Nanobody edits against a HigA family antidote protein

The target was the addiction module antidote protein, HigA family, from Bacillota, possibly a single domain of it.

Target sequence: MLHRENQTKQYHTSSAADLLKEVMDYYDITQADLAERIGVSQKNISDILNRKRYLTEVLVIRIEKVMGISSKLLLSLDSNYKLQLAEQDSNTTTET

Starting nanobody, numbered sequentially: EVQLVESGGGLVQAGGSLRLSCVASGIISDMPYMAWYRQPPGNERDWVATIFKTRTYYADSVKGRFTVSRDNAKNTLYLQMNSLEPEDTATYYCWDLAHRIWGQGTLVTVSS

Co-folded model of the target and the binder:
Amino acid sequence: MLHRENQTKQYHTSSAADLLKEVMDYYDITQADLAERIGVSQKNISDILNRKRYLTEVLVIRIEKVMGISSKLLLSLDSNYKLQLAEQDSNTTTET
Amino acid sequence: EVQLVESGGGLVQAGGSLRLSCVASGIISDMPYMAWYRQPPGNERDWVATIFKTRTYYADSVKGRFTVSRDNAKNTLYLQMNSLEPEDTATYYCWDLAHRIWGQGTLVTVSS
Repeated sequence: MLHRENQTKQYHTSSAADLLKEVMDYYDITQADLAERIGVSQKNISDILNRKRYLTEVLVIRIEKVMGISSKLLLSLDSNYKLQLAEQDSNTTTET
Repeated sequence: EVQLVESGGGLVQAGGSLRLSCVASGIISDMPYMAWYRQPPGNERDWVATIFKTRTYYADSVKGRFTVSRDNAKNTLYLQMNSLEPEDTATYYCWDLAHRIWGQGTLVTVSS
């Protein structure tokens, strides 16, 4: 039996990185191509997609110009994601 | 060759409603990422709403007033615009990420 049980599917996460990764995957946009077109290293793109850093305002504008994904959408997703993380941090102070 | 054609624009009084249509010449179910943008007179094109697969997203300025939807059987993307304000006056454009194409636009004028 082949290992086919895993499939990126179910949940839309709330972060810009998750939307960006899903759109890139659907349209076969490579990390190398995006990095070259927006003027950053491929490592920078990899770090963004793995949520090790956030997209900046400059980068979302460049992404919109080269891919057509709305920069305001991307910023809004990360703003909400950061707020949810901060709220979770505050709510998990129950220490049990 | 895929083309997008917007329609449904026109002159409308403040508080009124309009529904814009964007008819695709290709198969719209192969266009999971589509969006509406608008360009006010003398200003840059600005994002309004996005549909990606079944998820919808809206600019803060239009949340609760505008609804984007897609009808695959009619090969059409819609933008339902309610509670229109003069600041909504713009040429509205349909965008398809897969083919990197814009429609020609449809003018919406909202008068007080």

All structures and effects described here came from computation, and none was measured experimentally.

1. Leu97→Arg in CDR3 was predicted to be neutral, and the starting design remained the template. Leucine had packed against target Val23, Tyr27, Met67 and Ile69. Arginine gave up Val23 and Ile69 but reached Gly68 and hydrogen-bonded to the Met67 backbone, apparently an even trade.

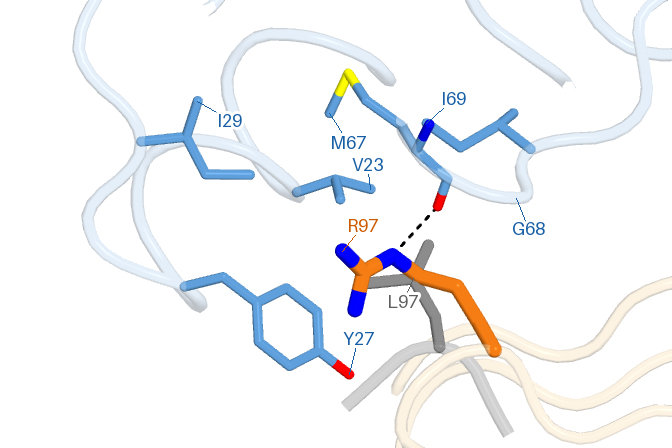
Leu97→Arg near target Tyr27 and Met67, with the old side chain gray, the new one orange and target residues blue. Here and below, any dashes link polar atoms that lie close in one sampled model; the text follows the consensus of the predictions, so the two can differ.

2. Phe52→Asp with Tyr57→Ser in CDR2 was computed to be strongly unfavorable, leaving no reliable docking. Phe52 had covered target Leu19, Glu22 and Val23, and Tyr57 had covered Leu73 and Leu77. Small polar replacements probably left this largely hydrophobic helical surface exposed.

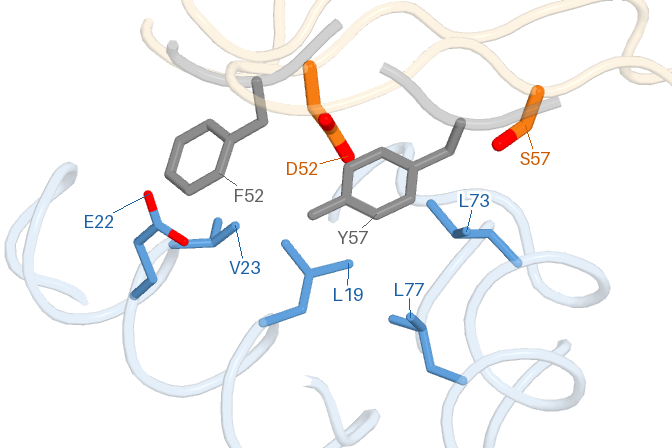
Phe52→Asp and Tyr57→Ser beside target Leu19, Glu22, Val23, Leu73 and Leu77.

3. Phe52→Asn, Arg55→His and Trp95→Asn made binding far less likely, by the model, and the nanobody could not be placed with confidence. The edits removed the ring at 52, Arg55's salt bridge to target Glu22, and Trp95's packing and backbone hydrogen bond at target Gly68. Any of these could have mattered.

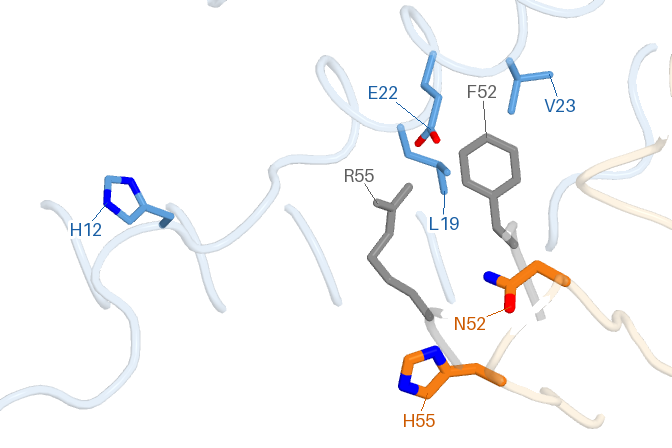
Phe52→Asn and Arg55→His with target Leu19, Glu22 and Val23.

4. With Thr50→Leu and Leu97→Met, the modelled interaction got much weaker. Thr50 in CDR2 had rested on target Leu73, which the larger leucine only grazed, while methionine kept the old contacts at 97 except target Ile69. These modest changes did not explain so large a drop.

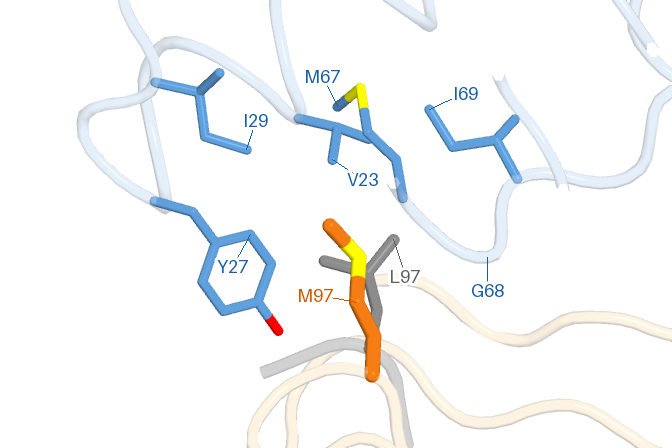
Leu97→Met among target Val23, Tyr27, Met67 and Ile69.

5. Tyr33→Pro with Arg100→Lys was predicted to be highly deleterious, and the binding mode became uncertain. Tyr33 in CDR1 had packed on target Tyr27 and Ile69 and hydrogen-bonded to Tyr27 and Ser70. Proline, with neither an aromatic ring nor a backbone NH, seemed a likelier cause than the conservative lysine.

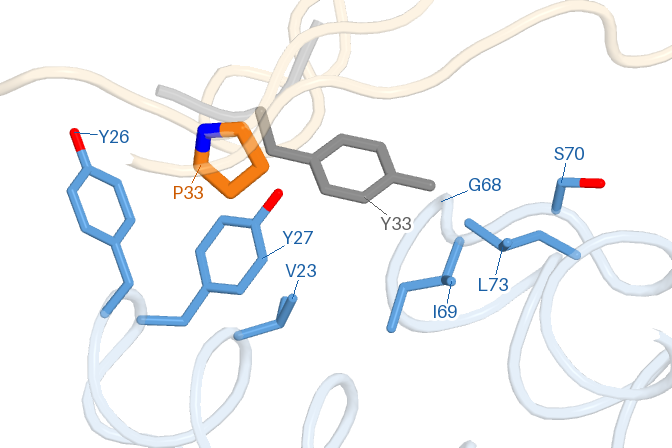
Tyr33→Pro near target Tyr27, Ile69 and Ser70.

6. Pro32→Phe, Tyr33→Leu and Leu97→Gln were expected to reduce affinity sharply. Phe32 lost proline's packing on target Tyr26 and only brushed Tyr27. Leu33 lost the Tyr27 packing and Ser70 hydrogen bond, and Gln97 exchanged Val23 and Ile69 for a bond to the Met67 backbone. Thinner packing around the target tyrosines was a plausible cause.

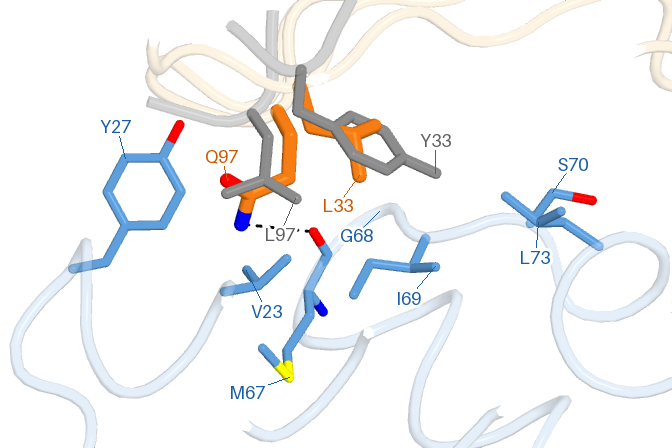
Leu97→Gln and Tyr33→Leu with target Tyr27, Met67, Ile69 and Ser70.

7. Arg100→Trp in CDR3 was computed to be favorable and gave the new template. Arginine had hydrogen-bonded to the target's Val66 backbone but sat near the like charge of target Arg37. Tryptophan lay across target Lys65, Val66, Met67 and Gly68, so the gain probably combined broader packing with relief of repulsion.

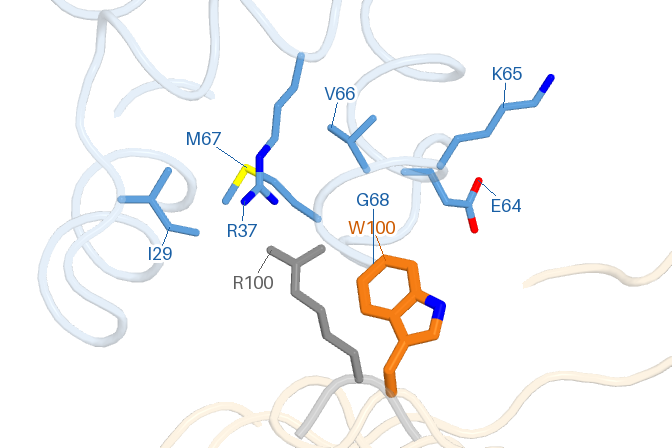
Arg100→Trp beside target Arg37 and Lys65 through Gly68.

8. The modelled interaction got weaker with Phe52→Tyr and Trp100→Leu. Tyr52 kept the ring's packing and added a hydrogen bond to target Glu22, but Leu100 made only glancing contact with target Met67. Losing the broad indole surface was the likelier explanation.

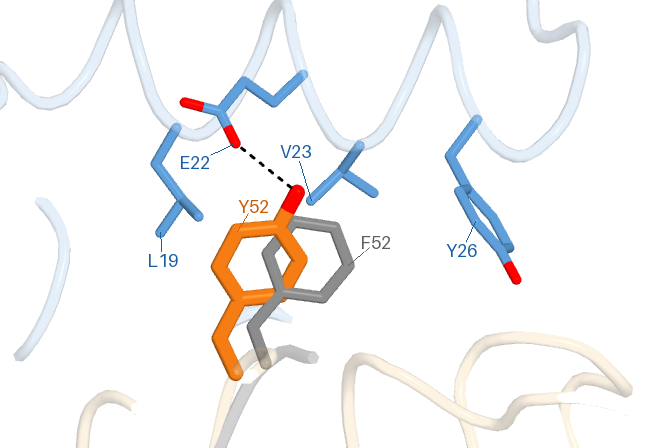
Phe52→Tyr against target Leu19, Glu22 and Val23.

9. Pro32→Lys, Phe52→Tyr and Leu97→Ile were computed to be very unfavorable, and no dependable complex emerged. Tyr52 had docked in the previous candidate, which shifted suspicion to the long, charged lysine beside target Tyr26 or the β-branched isoleucine beside target Tyr27 and Met67.

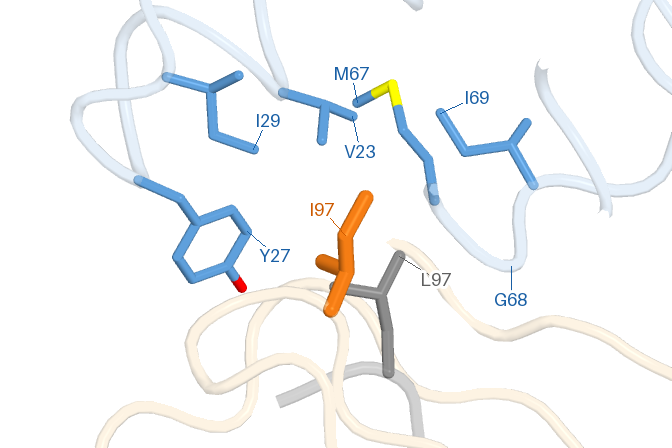
Leu97→Ile near target Tyr27, Met67 and Gly68.

10. Carrying Tyr33→Phe, Leu97→Tyr and Trp100→Arg, this candidate was less likely to bind, by the model. Phe33 lost the hydrogen bond to target Ser70, although both it and Tyr97 reached Val23. Arg100 again faced target Arg37 and covered less surface, plausibly undoing the earlier gain.

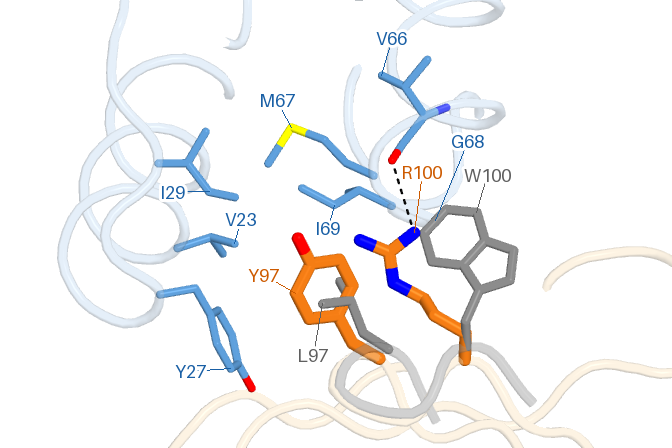
Leu97→Tyr and Trp100→Arg with target Val23, Tyr27, Val66 and Met67.

11. Pro32→Asp with Tyr33→Ala was predicted to be deleterious. Aspartate still packed on target Tyr26, but Ala33 lost Ile69 and Ser70 and scarcely reached Tyr27. A new hydrogen bond from binder Asp30 to target Tyr26 apparently could not make up for the missing ring.

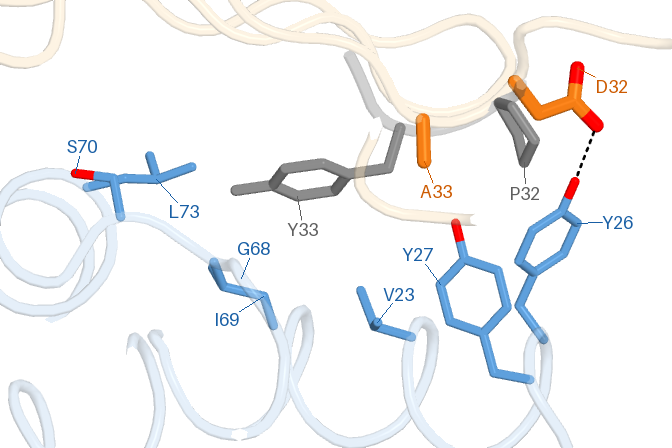
Tyr33→Ala and Pro32→Asp near target Tyr26, Tyr27, Ile69 and Ser70.

12. Ile28→Thr, Pro32→Ala and Ala98→Ser were expected to enhance affinity, and all three entered the template. Position 28 had no lasting target contact before or after, and Ala32 kept the packing on target Tyr26. Ser98 replaced packing on target Tyr27 with a hydrogen bond, and binder Asp30 bonded to Tyr26. These polar contacts may have helped, but no edit was isolated.

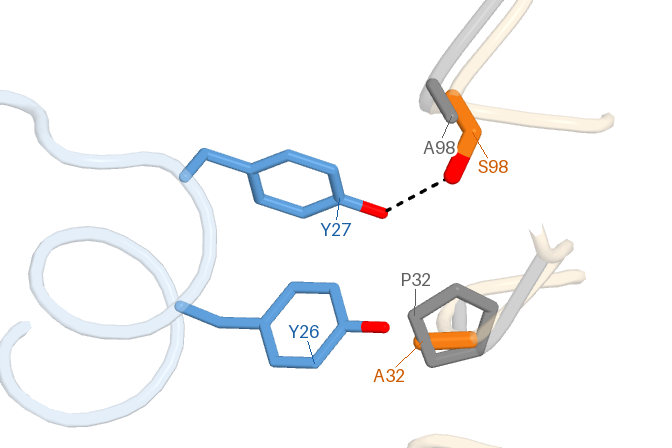
Pro32→Ala and Ala98→Ser beside target Tyr26 and Tyr27.

13. Phe52→His, Leu97→Tyr and Ser98→Trp made binding much less likely, by the model, with no trustworthy placement. Histidine put a more polar ring by target Leu19 and Val23, while neighboring bulky residues at 97 and 98 may have crowded target Tyr27.

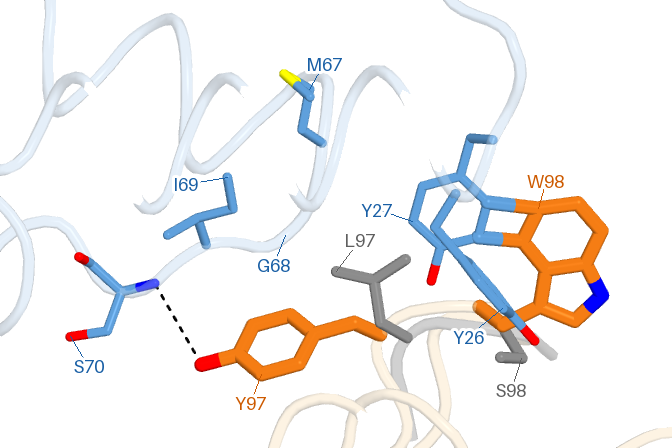
Leu97→Tyr and Ser98→Trp near target Tyr27, Met67 and Gly68.

14. Asp30→Leu with Leu97→Ala left the modelled interaction about the same, so the template was kept. Leu30 lost the hydrogen bond to target Tyr26, and Ala97 only skimmed target Tyr27, Met67 and Gly68. Neither that bond nor leucine's bulk at 97 seemed essential here.

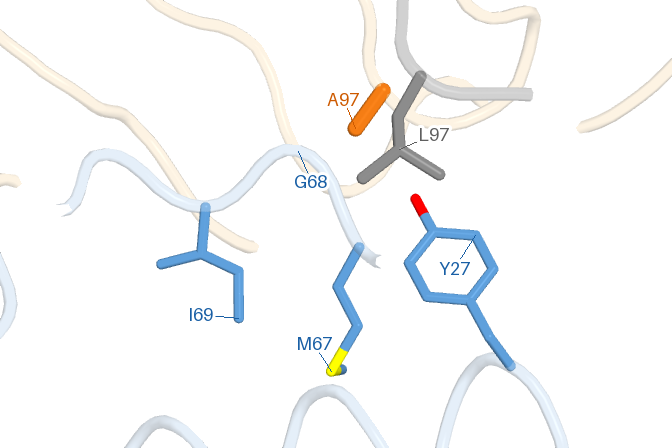
Leu97→Ala facing target Tyr27, Met67 and Gly68.

15. Tyr33→Phe with Leu97→Arg was predicted to be beneficial, and both were carried forward. Phe33 gave up the bond to target Ser70 but extended its packing from Ile69 to Val23 and Tyr27. Arg97 kept target Tyr27 and bonded to the Met67 backbone. Hydrogen bonds from binder Tyr37 to target Glu64 and binder Trp95 to target Gly68 disappeared. Arg97 alone had been neutral on an earlier template, suggesting that Phe33 or the pairing mattered.

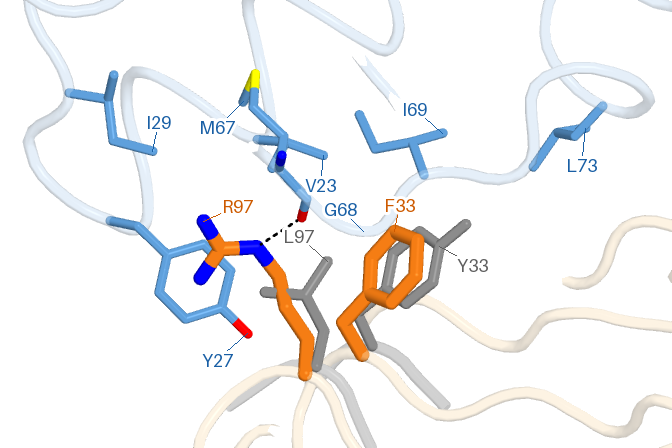
Tyr33→Phe and Leu97→Arg among target Val23, Tyr27, Met67 and Ile69.

16. Asp30→Leu with Tyr57→Leu was expected to reduce affinity. Leu30 lost its hold on target Tyr26, and Leu57 kept target Leu73 but no longer reached Leu77. Since Leu30 had been tolerated in candidate 14, the lost ring at 57 was the stronger suspect.

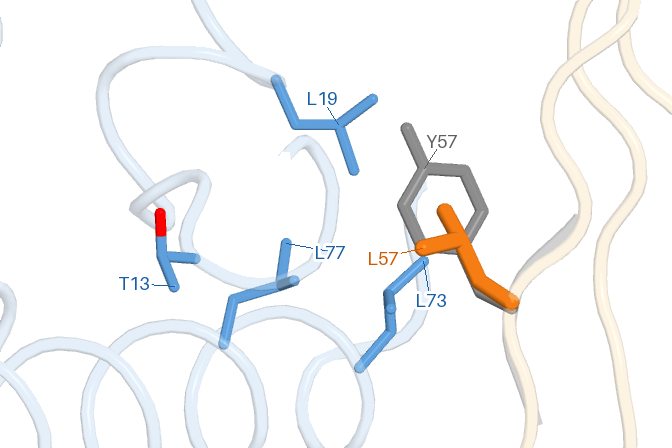
Tyr57→Leu beside target Leu73 and Leu77.

17. Lys53→Phe, Tyr57→Val and Ser98→Thr weakened the modelled interaction greatly. Yet Phe53 still packed on target Tyr26, Val57 kept Leu73 and Leu77, and Thr98 bonded to and packed on Tyr27. Binder Asp30, Phe33 and Trp95 lost some packing, but the contacts did not account for the size of the loss.

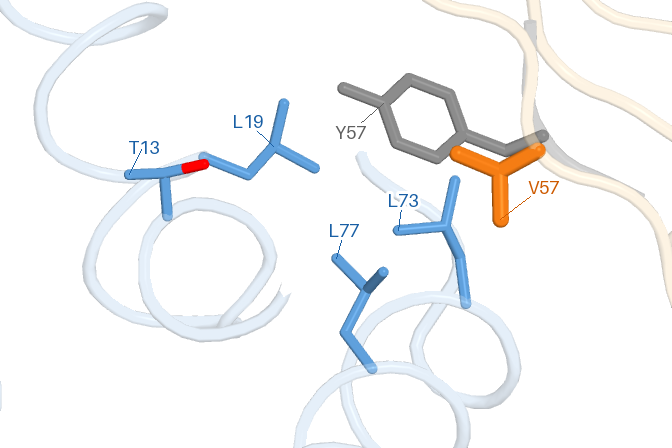
Tyr57→Val with target Leu19, Leu73 and Leu77.

18. Tyr57→Phe was predicted to be neutral and was not adopted. The ring stayed on target Leu73 and Leu77 and also reached Leu19, while binder Arg55 gained a hydrogen bond to target Ser14. The hydroxyl appeared dispensable on this hydrophobic patch.

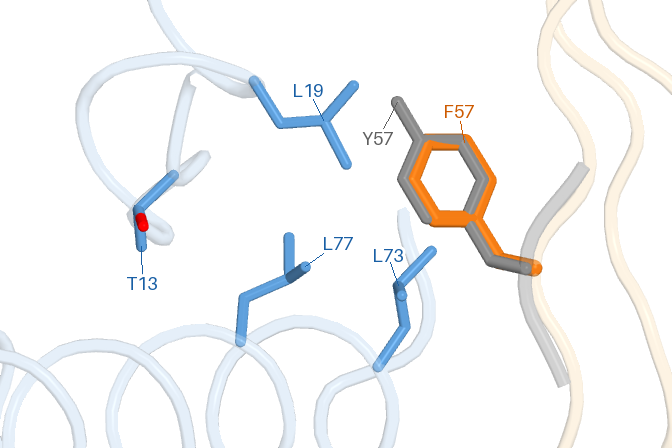
Tyr57→Phe against target Leu19, Leu73 and Leu77.

Candidate 15 was the best overall, with a confidently modelled interface and far stronger predicted binding than the start. It carried Ile28→Thr, Pro32→Ala, Tyr33→Phe, Leu97→Arg, Ala98→Ser and Arg100→Trp.

Final sequence: EVQLVESGGGLVQAGGSLRLSCVASGITSDMAFMAWYRQPPGNERDWVATIFKTRTYYADSVKGRFTVSRDNAKNTLYLQMNSLEPEDTATYYCWDRSHWIWGQGTLVTVSS

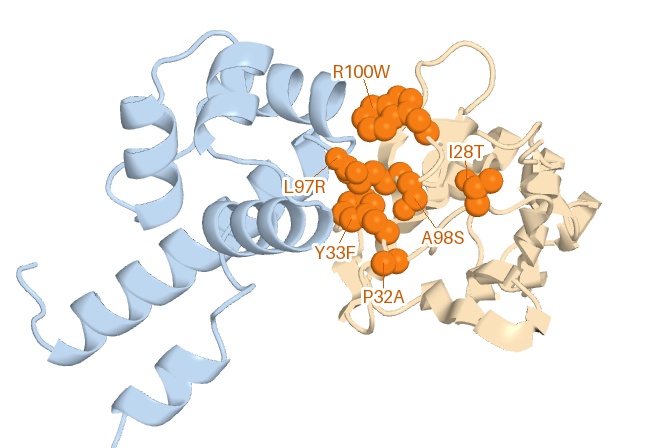
The final complex, with the target pale blue, the binder pale orange and side chains that differ from the start as orange spheres.

For this target, the predictions favored aromatic side chains over its hydrophobic patches: Phe33 on target Val23, Tyr27 and Ile69; Phe52 on Leu19, Glu22, Val23 and Tyr26; Tyr or Phe at 57 on Leu73 and Leu77; and Trp100 on Val66 through Gly68. The binder's Trp47, Thr50 and Trp95 supplied further packing, while its Arg55 and Asp46 formed salt bridges with target Glu22 and Lys72. Small residues suited binder positions 32 and 98, and position 97 tolerated Leu, Arg or Ala.

The predictions argued against a positive charge at binder position 100, near target Arg37, and against replacing the rings at 33, 52, 57 or 100 with smaller or more polar side chains. Bulk at 32, 50 or 98 also accompanied large predicted losses. Only the preference for Trp over Arg at 100 and the equivalence of Leu and Arg at 97 and of Tyr and Phe at 57 rested on single edits; the other preferences were inferred from combinations.